# An antibody Fv against the anti-sigma factor antagonist of a Bacillota bacterium

Target sequence: MDIAIRRKRNALIVSLDGELDLATAAEVKERVDAALAANAKVNHLIWDLEKVGFIDSSGLAVLLGRYKEIQARSGKVIALRALEPVRRVLTMAGMERIMQFADTEEQALAQIGGKR

Starting Fv, numbered sequentially along each chain: VH: QVQLLESGGKLVKPGGSLRLSCAASGFTFRDAAMIWIRQAPGKGLEWISYISGRRGKKIYADSLMGRFTISRDNAKNSLYLQMNSLRTEDTAVYYCARVYFGSDGEVGYDDDSDHWGQGTLVTVSS VL: DIVMTQSPLSLPVTPGEPASISCRSSQSLEDDDGINLLEWYLQKPGQSPQLLIYLVAMRVSGVPDRFSGSGSGTDFTLKISRVEAEDAGVYYCMQIYKSHMTFGGGTKVEIK

Modelled complex:
């Protein structure tokens, strides 16, 4: 799993390349938690899922757990570029109740209300 | 339609080796995490190992460490289990399975045989 | 490894009546986010096991709403509100906490 984390304004953008599953979930959780702890002024989280080809229940737990932290910061969670079959898994898991979907980074940033 | 078909199960003597295969079709195999699970006669399910899709990261049950090796060939849509130093307690039906939560476009598909193969019997006996 | 203990081992049920299956783990399945990593499988007679429920309570697509899961920590329950003939089989709980999987011993649901 390749994990790239960057900050833009008050959002953390987490780009994942690989599977978000039993084998990778702990690493993704640790990396994102460390980044959120280091960036107390970040309110929002954007998951860039374009290169994620698979998510299982361990991966869904990672998404849900980070949603709880962002909700505590009064922020939003955005799923950016979630493609099939991942988009379907997220929809079937009811994740649209806790995150919004975006097709471009510009759209994702607009959904969190960030202006430059 | 999704299909998983195990093969290679047979009678082997203790200390022997055996390689199981699982042929996959009807889904994007290279993206799917795959598992091996076994069921000994008259007993419950036991997880053996897990392999991630594209990166091939492997995880094994602690009790089987060092004797079994999971592998995949994404070009051939095939999953493998190499079993070495076989013991009588390894006698079981061995299933390959994909980890999957959605349907392939149809709601209400309730025949879930496409998540698991039919199994292949390995018997370890003198 | 985490030990998963199911009860009852055998559960005869009259069609149309409810069923309840208990699963207990030797240690908490709750991660530091309060999320419990527990699944339920059904193995119908002569068939391979199928996933019914993940993350304690989330039904897989196509699983009837008469199936519901609940619980947290070390104590989990699968309920079937009105058992049908097609629900016969062996039910397994399974944990995936800390990157390992462990199945319970199974509960055989029989139609009387």
């Amino acid at each position: 799993m390749d994990i790239a984390i960057r900050r833009k304004r008050n959002a953390l953008i987490v780009s994942l390349d690989g599977e978000l599953d039993l084998a990778t979930a702990a690493e993704v959780k640790e990396r994102v938690d460390a980044a959120l702890a280091a960036n107390a002024k970040v309110n929002h989280l954007i998951w860039d899922l374009e290169k994620v080809g698979f998510i299982d229940s361990s991966g869904l737990a990672v998404l849900l757990g980070r949603y709880k932290e962002i909700q505590a910061r009064s922020g939003k969670v955005i799923a950016l570029r979630a493609l099939e079959p991942v988009r379907r898994v997220l929809t079937m898991a009811g994740m649209e109740r806790i995150m919004q979907f975006a097709d471009t980074e510009e759209q994702a940033l607009a959904q969190i209300g960030g202006k430059r | 339609q999704v299909q998983l078909l195990e093969s290679g199960g047979k009678l082997v003597k203790p200390g022997g080796s055996l390689r199981l295969s699982c042929a996959a079709s009807g889904f994007t195999f290279r993206d799917a995490a795959m598992i091996w699970i076994r069921q000994a006669p008259g007993k419950g399910l036991e997880w053996i190992s897990y392999i991630s899709g594209r990166r091939g990261k492997k995880i094994y049950a602690d009790s089987l460490m060092g004797r079994f090796t999971i592998s995949r060939d994404n070009a051939k849509n095939s999953l493998y289990l190499q079993m070495n130093s076989l013991r009588t307690e390894d006698t079981a039906v061995y299933y390959c399975a994909r980890v999957y939560f959605g349907s392939d476009g149809e709601v209400g598909y309730d025949d879930d045989s496409d998540h698991w193969g039919q199994g292949t019997l390995v018997t370890v006996s003198s | 490894d985490i030990v998963m203990t199911q009860s009852p081992l055998s559960l005869p049920v009259t069609p149309g009546e409810p069923a309840s299956i208990s699963c207990r783990s030797s240690q908490s399945l709750e991660d530091d986010d309060g999320i419990n990593l527990l699944e339920w499988y059904l193995q119908k007679p002569g068939q391979s096991p199928q996933l019914l429920i993940y993350l304690v309570a989330m039904r897989v697509s196509g699983v009837p709403d008469r199936f519901s899961g609940s619980g947290s920590g070390t104590d989990f329950t699968l309920k079937i509100s009105r058992v049908e003939a097609e629900d016969a089989g062996v039910y397994y709980c399974m944990q995936i906490y800390k990157s390992h999987m462990t199945f319970g011993g199974g509960t055989k649901v029989e139609i009387k």

All structures and binding effects described here are computed, and none has been measured in a laboratory.

## Around target E19 and S57

The first candidate combines VH D31M, VH S52K and VL E39Y, and is predicted to bind far worse than the starting design, which remains the baseline. Originally, VH D31 and S52 graze the target near E19, while VL E39 hydrogen-bonds to target S57. Larger side chains may crowd these sites, but the candidate cannot be placed reliably on the target, so the cause is unresolved.

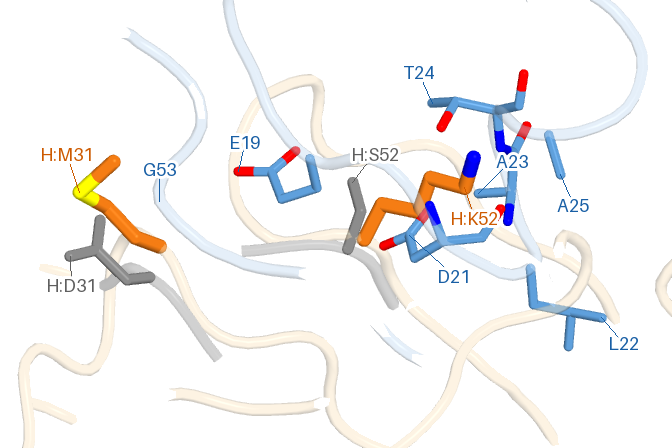
VH D31M and S52K are laid onto the baseline pose near target E19, D21 and G53, with old side chains gray, new ones orange and target residues blue. These views use one predicted model apiece and draw its polar contacts as dashes; the text follows the consensus of the predictions, so the two can differ.

The predicted affinity conferred by VH G53E, VL I35L and VL E39F trails that of the baseline by a wide margin. VH G53 lies beside target E19, where a glutamate might be repelled, and VL I35 rests against target A61 and L64. Phenylalanine also cannot reproduce the hydrogen bond from VL E39 to target S57. Again no dependable pose emerges, and although both candidates replace VL E39, neither isolates its role.

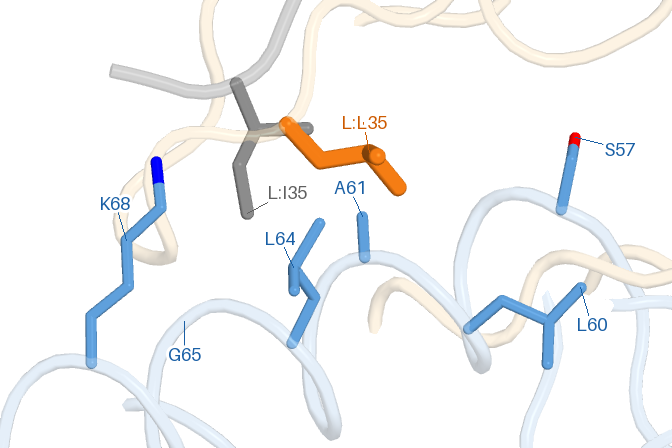
VL I35L is laid onto the baseline pose beside target A61, L64 and G65.

The single substitution VL I96K improves predicted affinity. Isoleucine only brushes target L22, S57 and S58, whereas lysine packs against L22, forms a salt bridge with D56 and hydrogen-bonds to S57. Lysine seems to suit this mixed surface because its hydrocarbon stem can meet the leucine while its charged tip reaches polar partners. Although VL L55 loses its packing against target S57, VL I96K is carried into the new baseline.

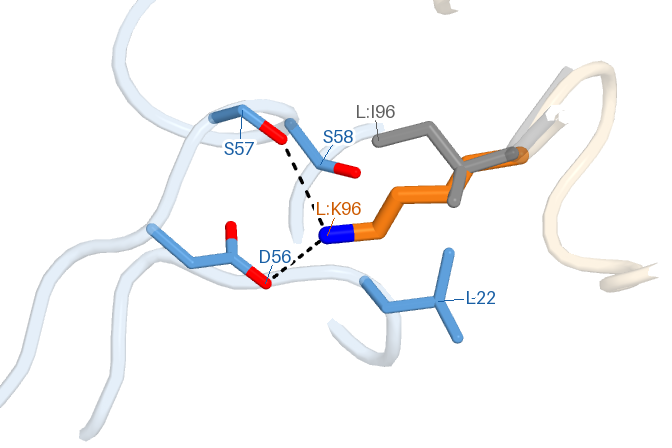
VL I96K is shown with target L22, D56, S57 and S58.

## The target's helices and acidic strands

For VH K57E, VL I35W and VL M58L, the computed verdict is strongly unfavorable. VH residue 57 gives up its packing against target A23, and VL residue 58 loses its hold on target A93. The tryptophan, despite its size, keeps target L64 but loses A61. Every substituted site sheds contact, so any of them could contribute to the decline.

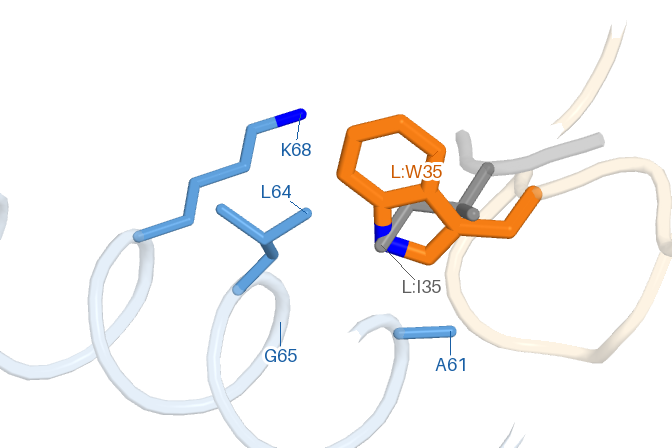
VL I35W is shown with target A61, L64, G65 and K68.

The VH S103K candidate is expected to bind about as well as the baseline. Serine has no persistent partner here, while lysine lies against target R88. Any benefit from that packing may be offset by bringing positive charges together, and the substitution is not kept.

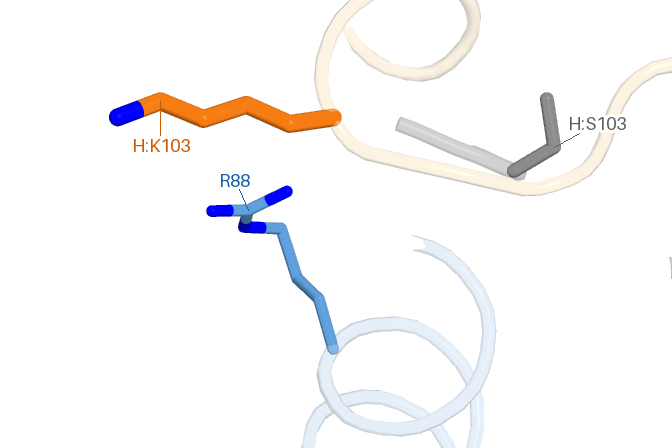
VH S103K is shown beside target R88, with the baseline laid onto the new pose.

With VH R55Y, VL D32G and VL L55F, modelled affinity falls below that of the baseline. The tyrosine hydrogen-bonds to target D17 and touches G18, but forfeits the arginine's salt bridge to target D2. Glycine removes the bridge from VL D32 to target K29, and the one between VL K96 and target D56 also disappears. The phenylalanine packs more fully against target S57, L60, A61 and L64, which apparently does not repay the lost charge pairing.

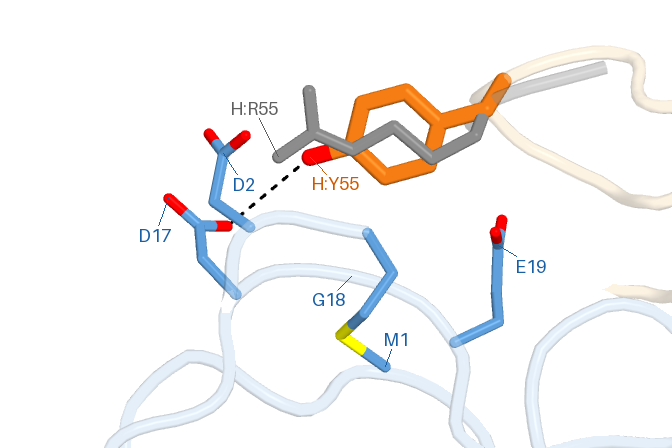
VH R55Y is shown with target D2, D17, G18 and E19.

## The VH CDR3 loop and its partners

Together, VH S103D and VH E106S improve predicted affinity. The aspartate packs against target P85 and uses its backbone to hydrogen-bond to target R88, whereas VH residue 106 has no lasting contact before or after. Negative charge near R88 plausibly fits better than the earlier lysine, although no salt bridge appears and the two substitutions cannot be separated. Both enter the baseline.

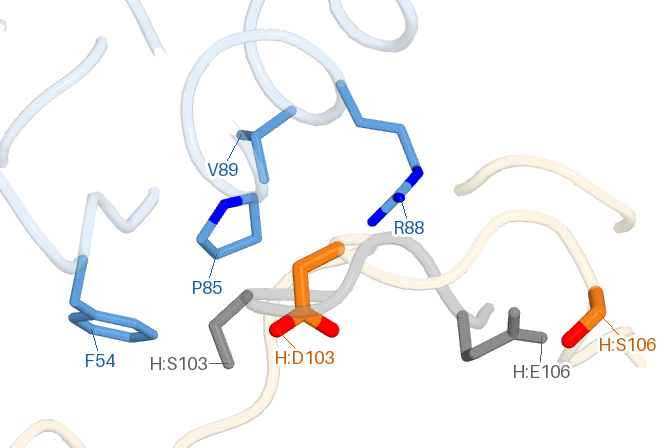
VH S103D and E106S are shown with target F54, P85, R88 and V89.

For VH R54K, VH F101L and VL D32Q, the computed verdict is favorable. VH K54 preserves the backbone hydrogen bond to target E19. VH L101 retains target D56 and S57 but releases L60 and V89, and VL Q32 exchanges a salt bridge with target K29 for a hydrogen bond to target D33.

Elsewhere, VH S52 gains a hydrogen bond to target E19, and both VH S52 and R55 now pack against that residue. This closer fit may outweigh packing lost at target L22, A23 and P85, though no single substitution can take the credit. All three are carried forward.

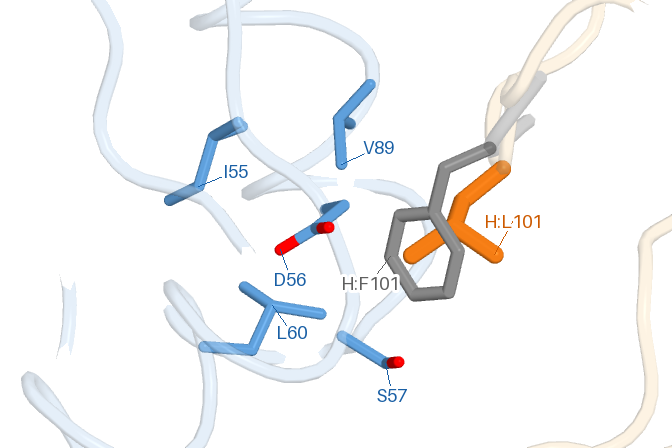
VH F101L is shown with target D56, S57, L60 and V89.

## The surface around target L64 and V89

The VL I35L candidate is predicted to bind far worse than the baseline. Leucine touches target A61 and L64 just as isoleucine does, so the local contacts do not explain the drop. Across the interface, VH S52 loses its hold on target E19. One possibility is that isoleucine's branching near the backbone helps set the loop's shape, and with it the seating of the Fv.

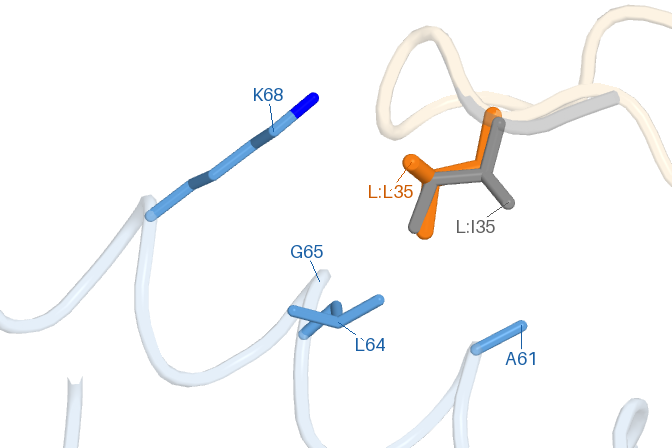
VL I35L is shown with target A61, L64, G65 and K68.

The modelled affinity conferred by VL L55A lags far behind that of the baseline. Leucine skims target S57, L60, A61 and L64, while alanine grazes only L64. Other contacts rearrange: VL I35 shifts from target A61 to G65, VL Y54 gains a hydrogen bond to the backbone of target A93, and VH S52 releases target E19. Despite its light contacts, the leucine may fill space that keeps its neighbors in position.

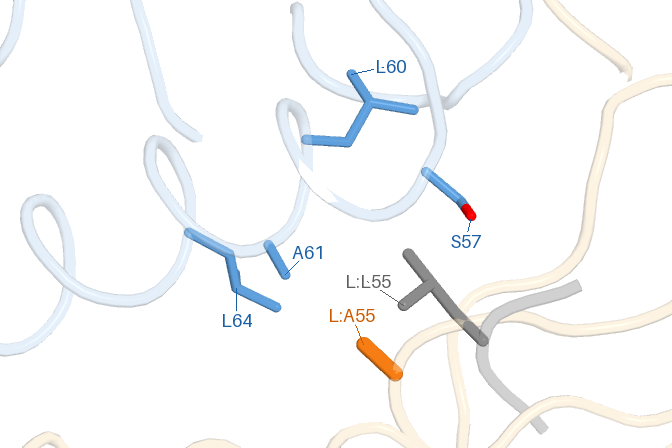
VL L55A is shown with target S57, L60, A61 and L64.

VH G102P sharply weakens predicted affinity. Glycine sits just within reach of target V89 and M92, whereas proline makes no stable contact. VH S52 also leaves target E19, and VH R55 loses its salt bridge to target D17. Proline's ring restricts the backbone, so the loop may need a conformation that glycine allows.

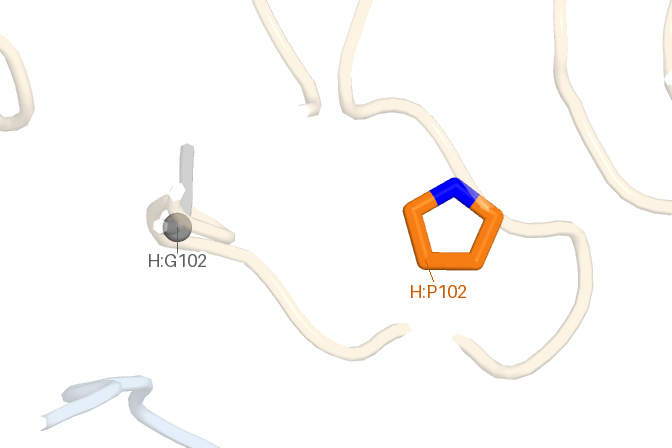
VH G102P is shown with the baseline laid onto the new pose and no target residue close enough to draw.

For VL L55S, VL M58Y and VL M101I, the computed verdict is unfavorable. The serine only grazes target A61 and L64, the tyrosine contacts target L64 in place of A93, and the isoleucine gains packing against target L22. Meanwhile, VH S52 loses target E19 and VH L101 loses target D56. The result is consistent with a cost for shrinking VL L55, although the decline is milder than with alanine and the other substitutions confound the comparison.

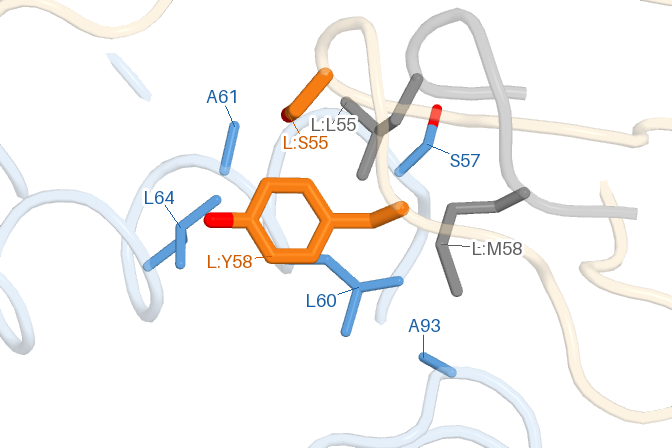
VL L55S and M58Y are shown with target S57, L60, A61, L64 and A93.

## Along the target loop from E19 to A23

The candidate carrying VH Y50L, VH G102R and VL Y54S is expected to bind far worse. In the baseline, VH Y50 hydrogen-bonds to target D21 and lies against D21 and L22, VL Y54 covers target S57 and L60, and VH G102 approaches target V89 and M92. Removing both rings and enlarging the glycine could each be costly, but without a trustworthy pose the new contacts are unknown.

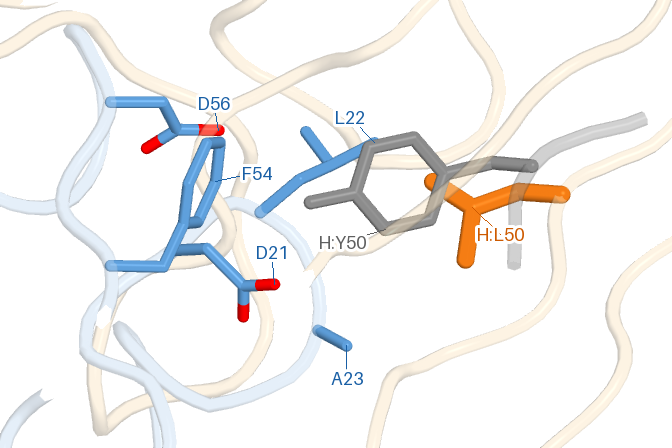
VH Y50L is laid onto the baseline pose near target D21, L22 and A23.

The predicted affinity conferred by VL S99R roughly equals that of the baseline. Serine packs against target L22 and hydrogen-bonds to its backbone, while arginine merely brushes L22 and A23. The hydrogen bond from VH S52 to target E19 is also lost, so that loss alone need not bring a penalty. New packing between VL M101 and target L22 may compensate, and the baseline keeps its serine.

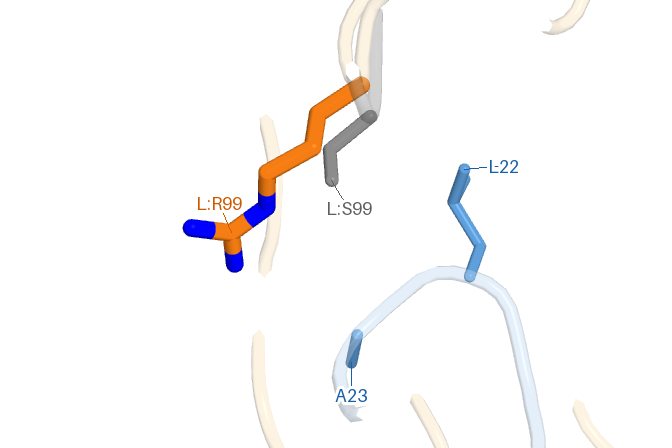
VL S99R is shown with target L22 and A23.

Combining VH D31A, VH R55E and VL Y54H greatly weakens predicted affinity. The charge reversal at VH residue 55 removes salt bridges to target D2 and D17 and places a carboxylate near target E19, with new contact to target M1 in return. The histidine keeps target S57 but loses L60, and VH residue 31 remains peripheral. Electrostatic mismatch is a likely contributor, though it is not tested alone.

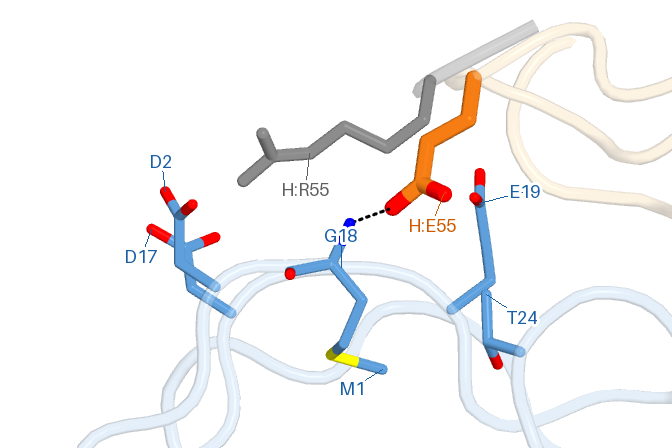
VH R55E is shown with target M1, D2, D17 and E19.

For VH A32S and VH G53V, the computed verdict is unfavorable. VH residue 32 touches target F54 only lightly in either form. The valine adds packing against target E19 and F54, but VH R55 loses its own packing against E19. A side chain at this glycine may disturb the loop, although the serine's share is unknown.

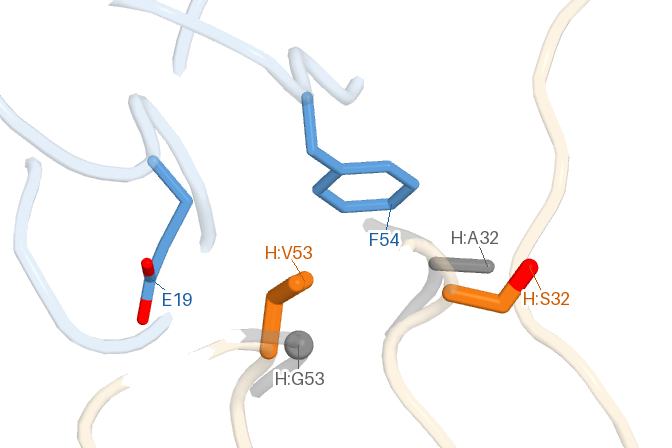
VH G53V and A32S are shown with target E19 and F54.

## The whole interface

The best design carries VH R54K, F101L, S103D and E106S together with VL D32Q and I96K. It is predicted to bind far better than the starting Fv, and its interface is modelled with confidence.

Final sequence: VH: QVQLLESGGKLVKPGGSLRLSCAASGFTFRDAAMIWIRQAPGKGLEWISYISGKRGKKIYADSLMGRFTISRDNAKNSLYLQMNSLRTEDTAVYYCARVYLGDDGSVGYDDDSDHWGQGTLVTVSS VL: DIVMTQSPLSLPVTPGEPASISCRSSQSLEDQDGINLLEWYLQKPGQSPQLLIYLVAMRVSGVPDRFSGSGSGTDFTLKISRVEAEDAGVYYCMQKYKSHMTFGGGTKVEIK

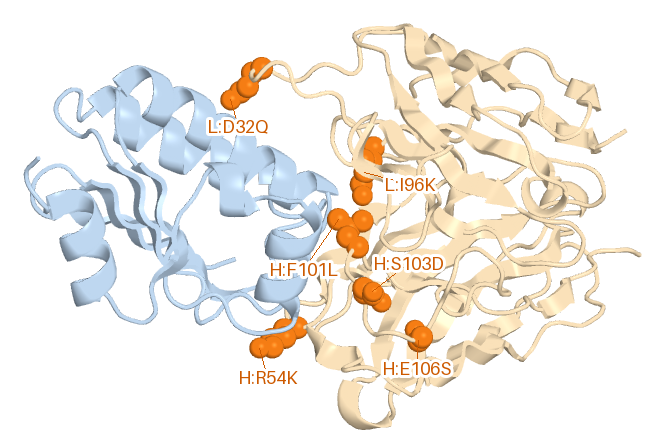
The final complex is shown with the target pale blue, the binder pale orange and side chains that differ from the start as orange spheres.

The predictions favor positive charge opposite the target's acidic patches. VH R55 pairs with target D2 and D17, supported by hydrogen bonds from VH S52 and the backbone of VH K54 to target E19. Lysine at VL position 96 is the only gain demonstrated by a lone substitution. In the final model it retains target L22 and S57, though its earlier salt bridge to target D56 is no longer evident.

Along the target's helices, the favored design presents acidic and polar groups: VL D31 to target K29, VL Q32 to target D33, VL D33 to target R66, VL E39 to target S57, and VH D103 near target R88. Packing comes from VH Y50 and I59 around target L22, VH A33 and V99 at target F54, VH L101 at target D56 and S57, VL Y54 at target L60, and VL M58 at target A93.

The clearest predicted preferences for shape are isoleucine at VL position 35, leucine over alanine at VL position 55, and glycine over proline at VH position 102. Combined substitutions argue more tentatively against aromatic residues at VL position 39, an acid at VH position 55, bulk at VH position 53, and removal of the interface tyrosines. Overall, the predictions favor matching charges while preserving loop shape, even at positions that make little direct contact with the target.